# Fitting a two-helix minibinder to a DUF5808 protein

The starting design is a 68-residue minibinder, two helices joined by an acidic loop. Both helices lie against the target, a DUF5808 domain-containing protein from Micrococcales.

Target sequence: MTGKRKGGGLKRLVTLATIALAAAAVVKELRKPGDERTWNGTVASVVPYDFRMPTVARAKERLWNPEASSVVGPRVFGVGWTVNVGKVVSLLRERLGS

Starting design: DEIQIILIIISIFMQITTHIILDLIEEEEEEEEEDDEEKLLKLLILYLILNYLQEITIVIIYQYLQNQ

Predicted structure:
């Protein structure tokens, strides 16, 4: 039971928490009048969510933007954070090119 | 509106699938490696890659649904 399940139990907790936060964010938006729904914001004070229709521009900005100020940012669609791989590649190129 | 709901459902399904895949891979790698820190690093990297592909996939699905 010991070491084999530690990663699995934590991941299930993270998955359940993410589903719960996603549901909470959806309910938060649905309880608003339809013209006040933005379908983005934060839930649990700190967790970003974005259920707006994903655009190629937004996807690139969050997933592949070498000019970003940080590697971690909000997900393009859903609840939580994601990694800007374009920024990661840019940082790695600096290491390799210097 | 209905496209948005479909995307939310697909996103949740993909996230659940990602965690299931990582759990299966973790069980196999544990038998090869005894160093918990190295194992966690490999799983974290794989998790980030799968999450990244998931986000790209949702954008592609949206483009498909918009074109019908």

Target residues are marked as such below; all others belong to the binder. On helix 1, L7, I8 and S11 gather around target F77, while H19 and L22 reach target K11. On helix 2, Y52 and E55 rest against target L63, and Y62 covers target M53 and P54.

All structures here are computed rather than measured, as is every verdict on whether an edit strengthens, weakens or maintains binding. Each variant is built from and compared with the current lead, the best design so far.

## The hydrophobic faces of the helices

What happens when I8M in helix 1 is paired with Y62I in helix 2?

Result: The pair is predicted to diminish binding and is dropped. I8 sits against target F51 and F77, and Y62 against target M53 and P54. Their shapes may suit these nonpolar surfaces, but the variant cannot be placed reliably, so its new contacts are unknown.

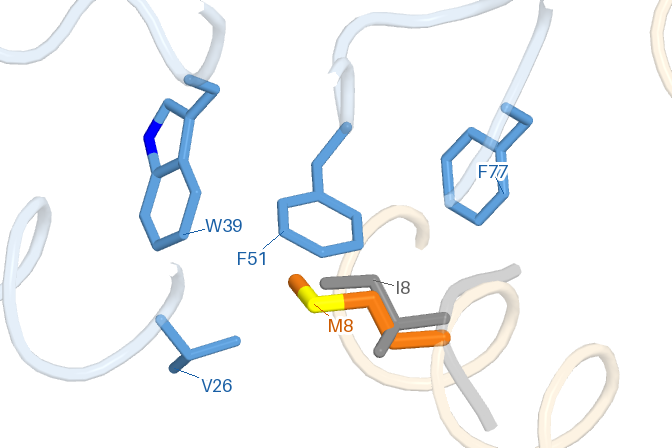
I8M is shown with the old side chain in gray, the new one in orange, and target V26, W39, F51 and F77 in blue. Dashes in these pictures mark polar contacts in a single prediction; the text goes by what most predictions agree on, which may be fewer bonds.

How do Y52F and I56M, a turn apart in helix 2, fare?

Result: Predicted binding is about the same, and the starting design stays. Y52 touches target L63 and V85 and hydrogen-bonds to the backbone of the former, which I56 only grazes. Phenylalanine lacks tyrosine's hydroxyl, but the variant's placement is too uncertain to show the consequences.

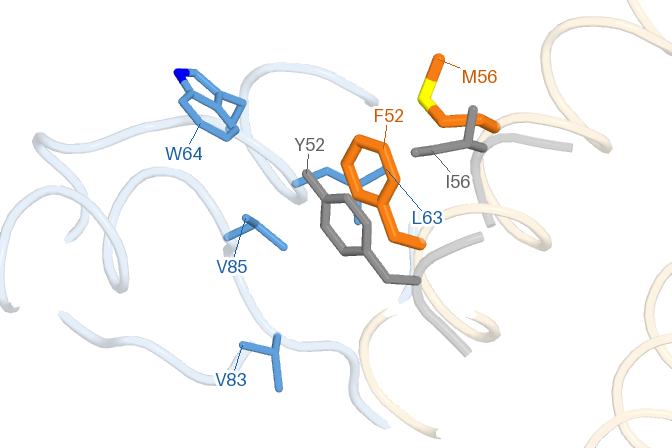
Y52F and I56M appear beside target L63, W64, V83 and V85.

## The connecting loop and its flanks

What follows from E30Q in the loop, with K39H and L43F in helix 2?

Result: The set is predicted to be harmless, but is not kept. F43 gains a contact with target K11, Q30 brushes target K4, and position 39 stays free of the target. These peripheral additions seem to count for little.

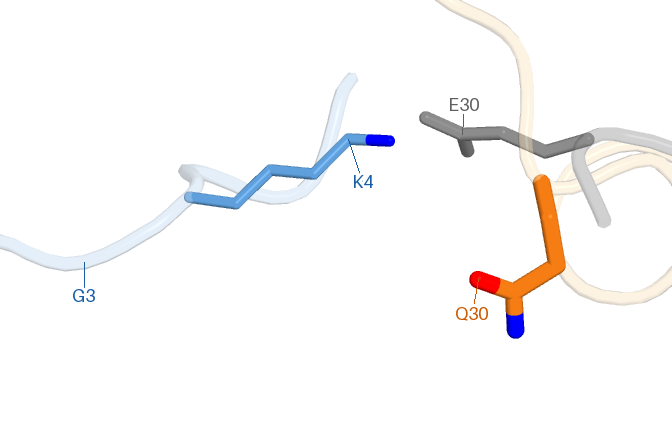
E30Q is drawn with target G3 and K4.

Does L22I, late in helix 1, make a difference?

Result: The prediction is essentially level, so L22 stays. Both isomers lean on target K11, suggesting that this spot tolerates either branching pattern.

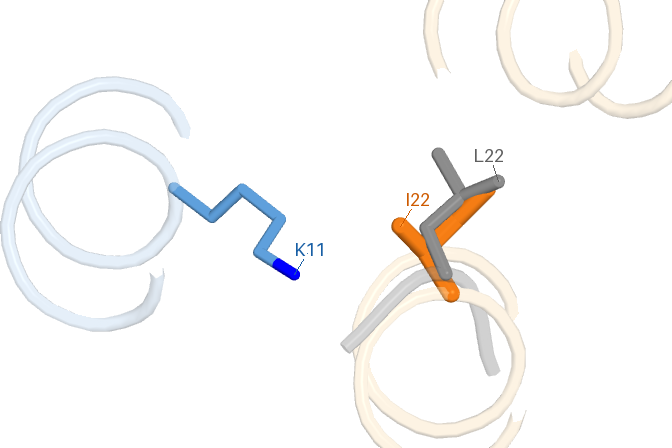
L22I is shown next to target K11.

## Around target R75 and the helix bearing target T15

What does shortening an acid in helix 2 with E55D do?

Result: It is predicted to boost binding, and this variant becomes the current lead. E55 hydrogen-bonds to target T82 and the backbone of target V76. D55 gives up the former bond, keeps the latter, and adds a salt bridge to target R75 and a bond to the backbone of target F77. The shorter side chain probably holds its carboxylate where this loop can best engage it. Elsewhere, L43 settles against target L10 and K11, and Y52 loses its bond to target L63.

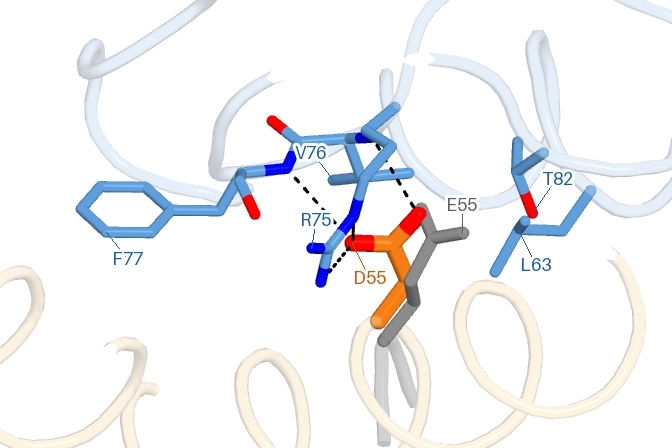
E55D appears among target L63, R75, V76, F77 and T82.

How does H19D in helix 1 fare alongside E29L in the loop?

Result: Predicted binding hardly moves, and neither edit is kept. H19 touches target K11 and R12 and hydrogen-bonds to target T15, whereas D19 touches target T15 and bonds to target T18. L29 loses a faint contact with target K6, and L43 and Y47 also lose contacts. Gains and losses may cancel.

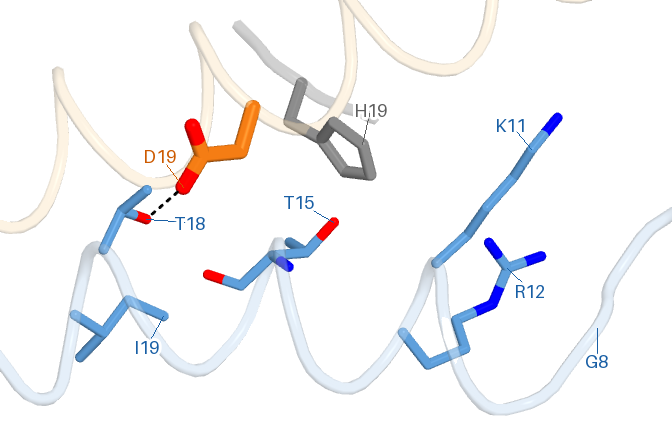
H19D is drawn with target K11, R12, T15 and T18.

What if L48V and N51S put smaller side chains on helix 2?

Result: The variant comes out behind in the prediction and is discarded. L48 spans target V72, W81 and T82, while V48 reaches only target V83. N51 touches target R75 and T82 and bonds to the backbone of target W81, while S51 merely skims target R75. Lost reach is a plausible cause, at either position or both.

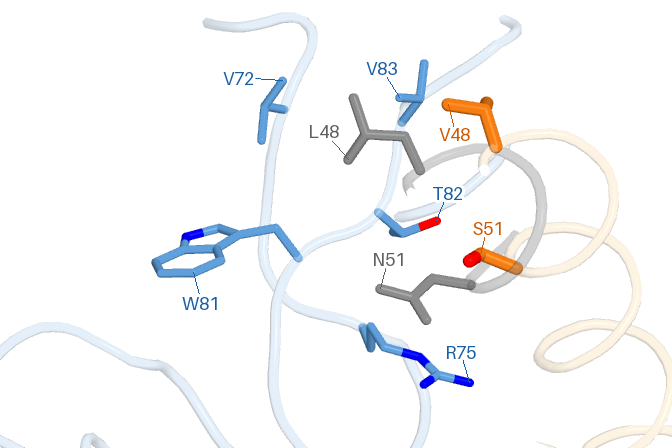
L48V and N51S appear with target V72, R75, W81, T82 and V83.

And if L48W and D55Q put larger ones there?

Result: This is a predicted loss, so L48 and D55 remain. W48 trades target V72 for target V83. Q55 bonds much as E55 does, lacking the salt bridge to target R75 and the backbone bond to target F77. Removing aspartate may explain the outcome, though the bulky tryptophan could contribute.

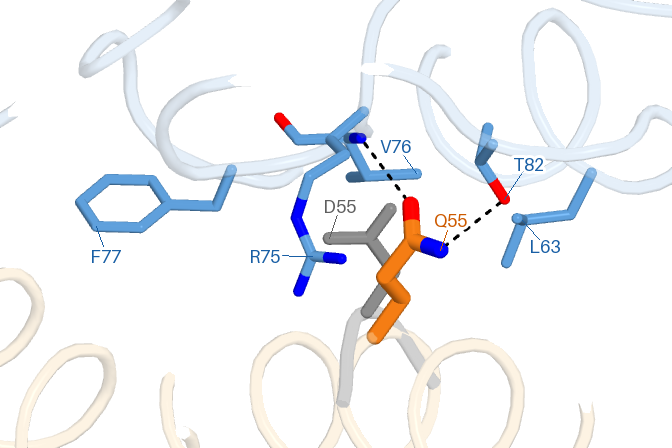
D55Q is shown among target L63, R75, V76, F77 and T82.

## The patch around target P54

How do I3L in helix 1 and V59F in helix 2 work out?

Result: By the model, the variant is less likely to bind, and it is set aside. Position 3 touches target M53 either way. F59 keeps valine's contact with target A59 and extends to target P54 and V56, while L7 shifts from target P54 to target M53. The ring may crowd an already occupied patch.

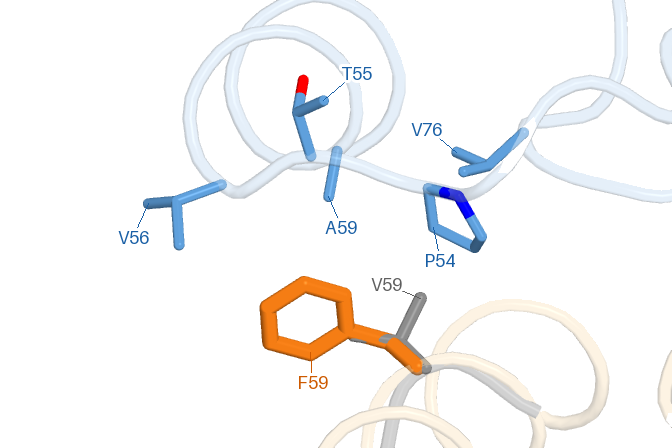
V59F is drawn with target P54, T55, V56, A59 and V76.

What comes of combining D55E and I58M in helix 2?

Result: The edits are predicted to be harmful, and the current lead stands. E55 regains target T82 but loses the salt bridge to target R75 and the backbone bond to target F77. M58 keeps isoleucine's contact with target F77 but not with target P54. This fits a preference for aspartate at 55, although I58M may share the blame.

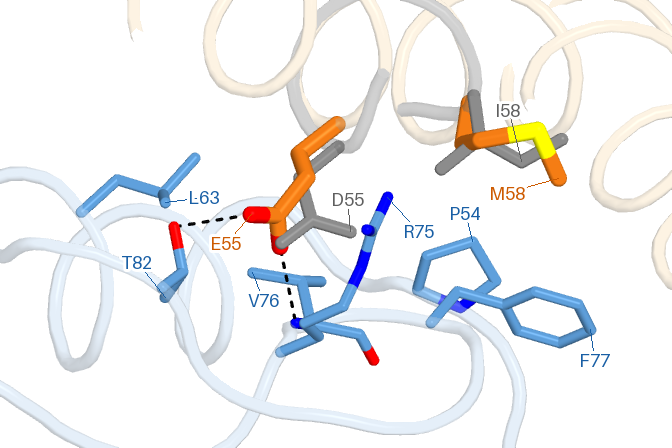
D55E and I58M appear with target P54, R75, V76, F77 and T82.

## Along helix 1

What do S11N, H19D and I20K do together?

Result: They bring a predicted gain, and all three pass into the current lead. N11 touches target F77 as serine does and adds a hydrogen bond to its backbone. D19 keeps histidine's bond to target T15 but no longer lies against target K11 and R12. Position 20 has no lasting contact before or after. Since H19D also appears in a level variant, the new backbone bond is a tempting explanation, but no edit is isolated.

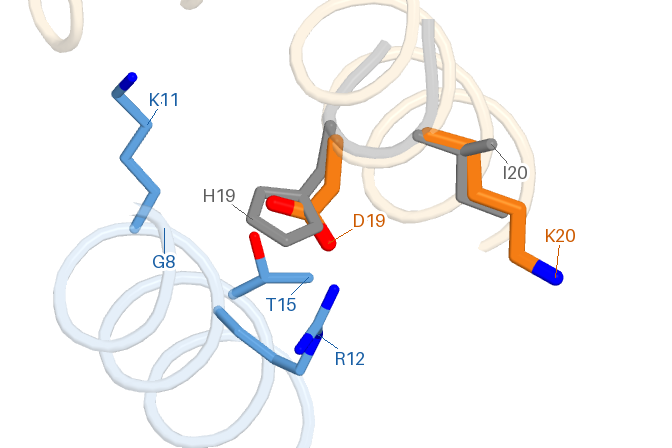
H19D and I20K are shown with target G8, K11, R12 and T15.

How does the design respond to D1S at its tip and Q15I in mid-helix?

Result: It comes out ahead in the prediction, and both edits carry forward. S1 loses a glancing contact with target M53. Q15 only brushes target T15, T18 and R75, whereas I15 rests on target I19. This nonpolar pairing may supply the benefit, even as I12 leaves target I19 and N11 loses its backbone bond.

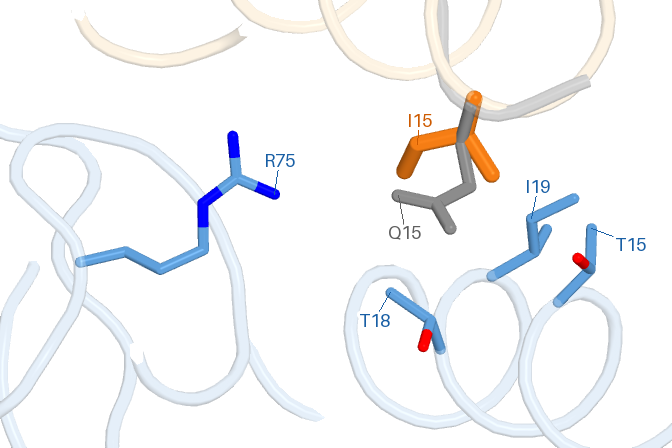
Q15I appears beside target T15, T18, I19 and R75.

What is the effect of E2N with M14L?

Result: The pair is predicted to be helpful and joins the current lead. Neither position holds onto the target before or after. Q4 gains a contact with target M53, and I15 with target T15, so the effect may be indirect; the edited residues' own contacts do not explain it.

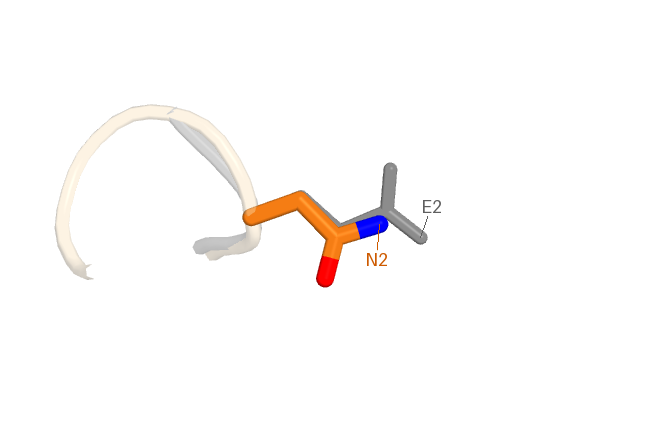
E2N is shown with no target residue near enough to draw.

What about adding lysines through F13K in the helix and E31K in the loop?

Result: There is no clear predicted gain or loss, and neither is adopted. Both positions remain unengaged with the target, which probably explains their tolerance of a new charge.

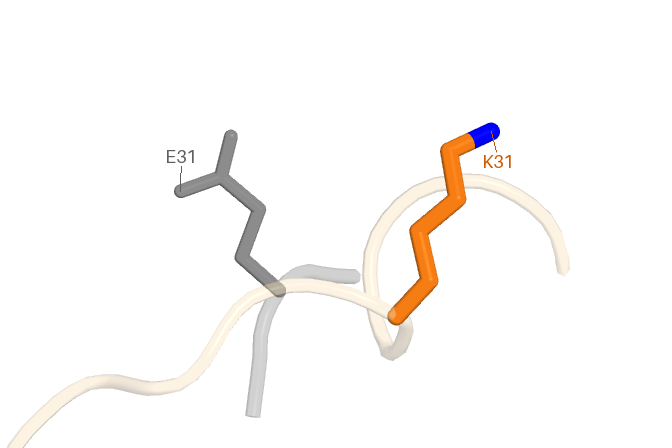
E31K appears without any target residue in drawing range.

Does trimming the end of helix 1 with I25V matter?

Result: The edit is predicted to be harmless, and the current lead keeps I25. Neither side chain makes a stable contact, so the missing methyl group presumably costs the interface nothing.

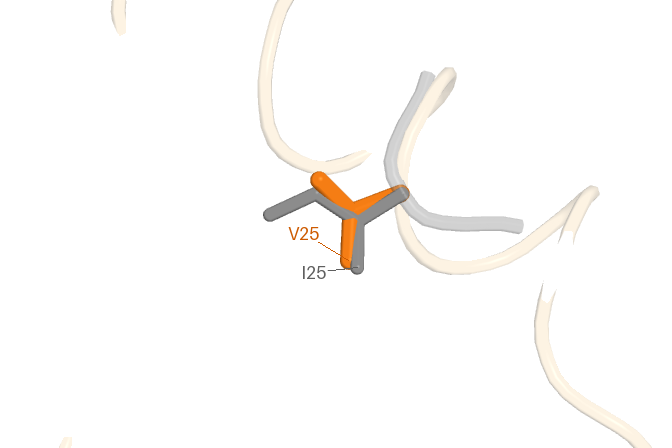
I25V is drawn with no target residue nearby.

## Helix 2 against target A59 and L63

How do Y52L and V59E fare as a pair?

Result: The predicted loss is large, and both are rejected. L52 retains tyrosine's contacts with target L63, V83 and V85 and its backbone hydrogen bond to target T82. E59, like valine, lies against target A59. Meanwhile, L48 loses target V83 and I56 loses target L63. These modest shifts hardly explain the size of the drop. A charge pressed against a nonpolar surface may be costly, as may losing the aromatic ring.

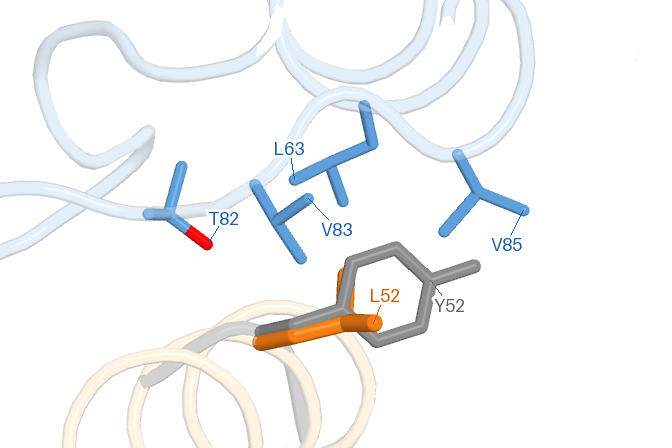
Y52L is shown with target L63, T82, V83 and V85.

## The whole interface

The best design overall carries D1S, E2N, S11N, M14L, Q15I, H19D, I20K and E55D. It comes out far ahead of the start in the prediction, with a confidently modelled interface.

Final design: SNIQIILIIINIFLIITTDKILDLIEEEEEEEEEDDEEKLLKLLILYLILNYLQDITIVIIYQYLQNQ

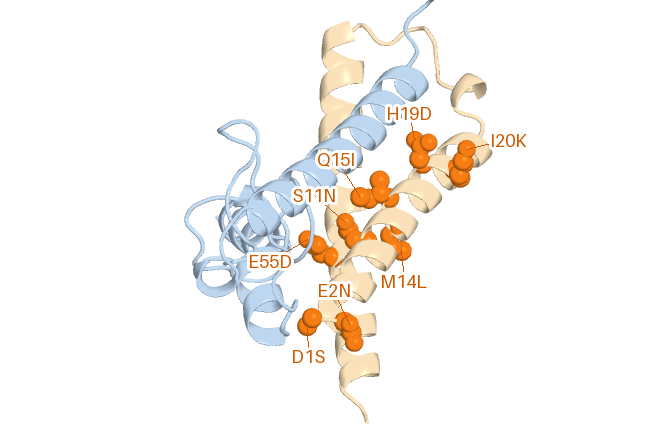
The final complex shows the target in pale blue, the binder in pale orange, and side chains that differ from the start as orange spheres.

The predictions most clearly favor aspartate at 55, the only edit shown to help on its own. This short acid pairs with target R75 and bonds to the backbone of target V76 and F77, while the amides N51 and Q54 also hydrogen-bond to that arginine.

Around this polar center, the favored design is largely hydrophobic. L7, I8 and I58 surround target F77, joined by N11; I15 and I16 meet target I19; L48 and Y52 cover the area around target V83; and Y62 lies on target M53 and P54. Toward the connecting loop, acids meet basic residues: D19 and D23 pair with target R12, and E28 with target K6.

The predictions disfavor the longer glutamate at 55. On the weaker evidence of paired edits, they also argue against glutamine there, a bulky or charged replacement for V59, resizing L48, shortening N51, and replacing I8, I58 or Y62.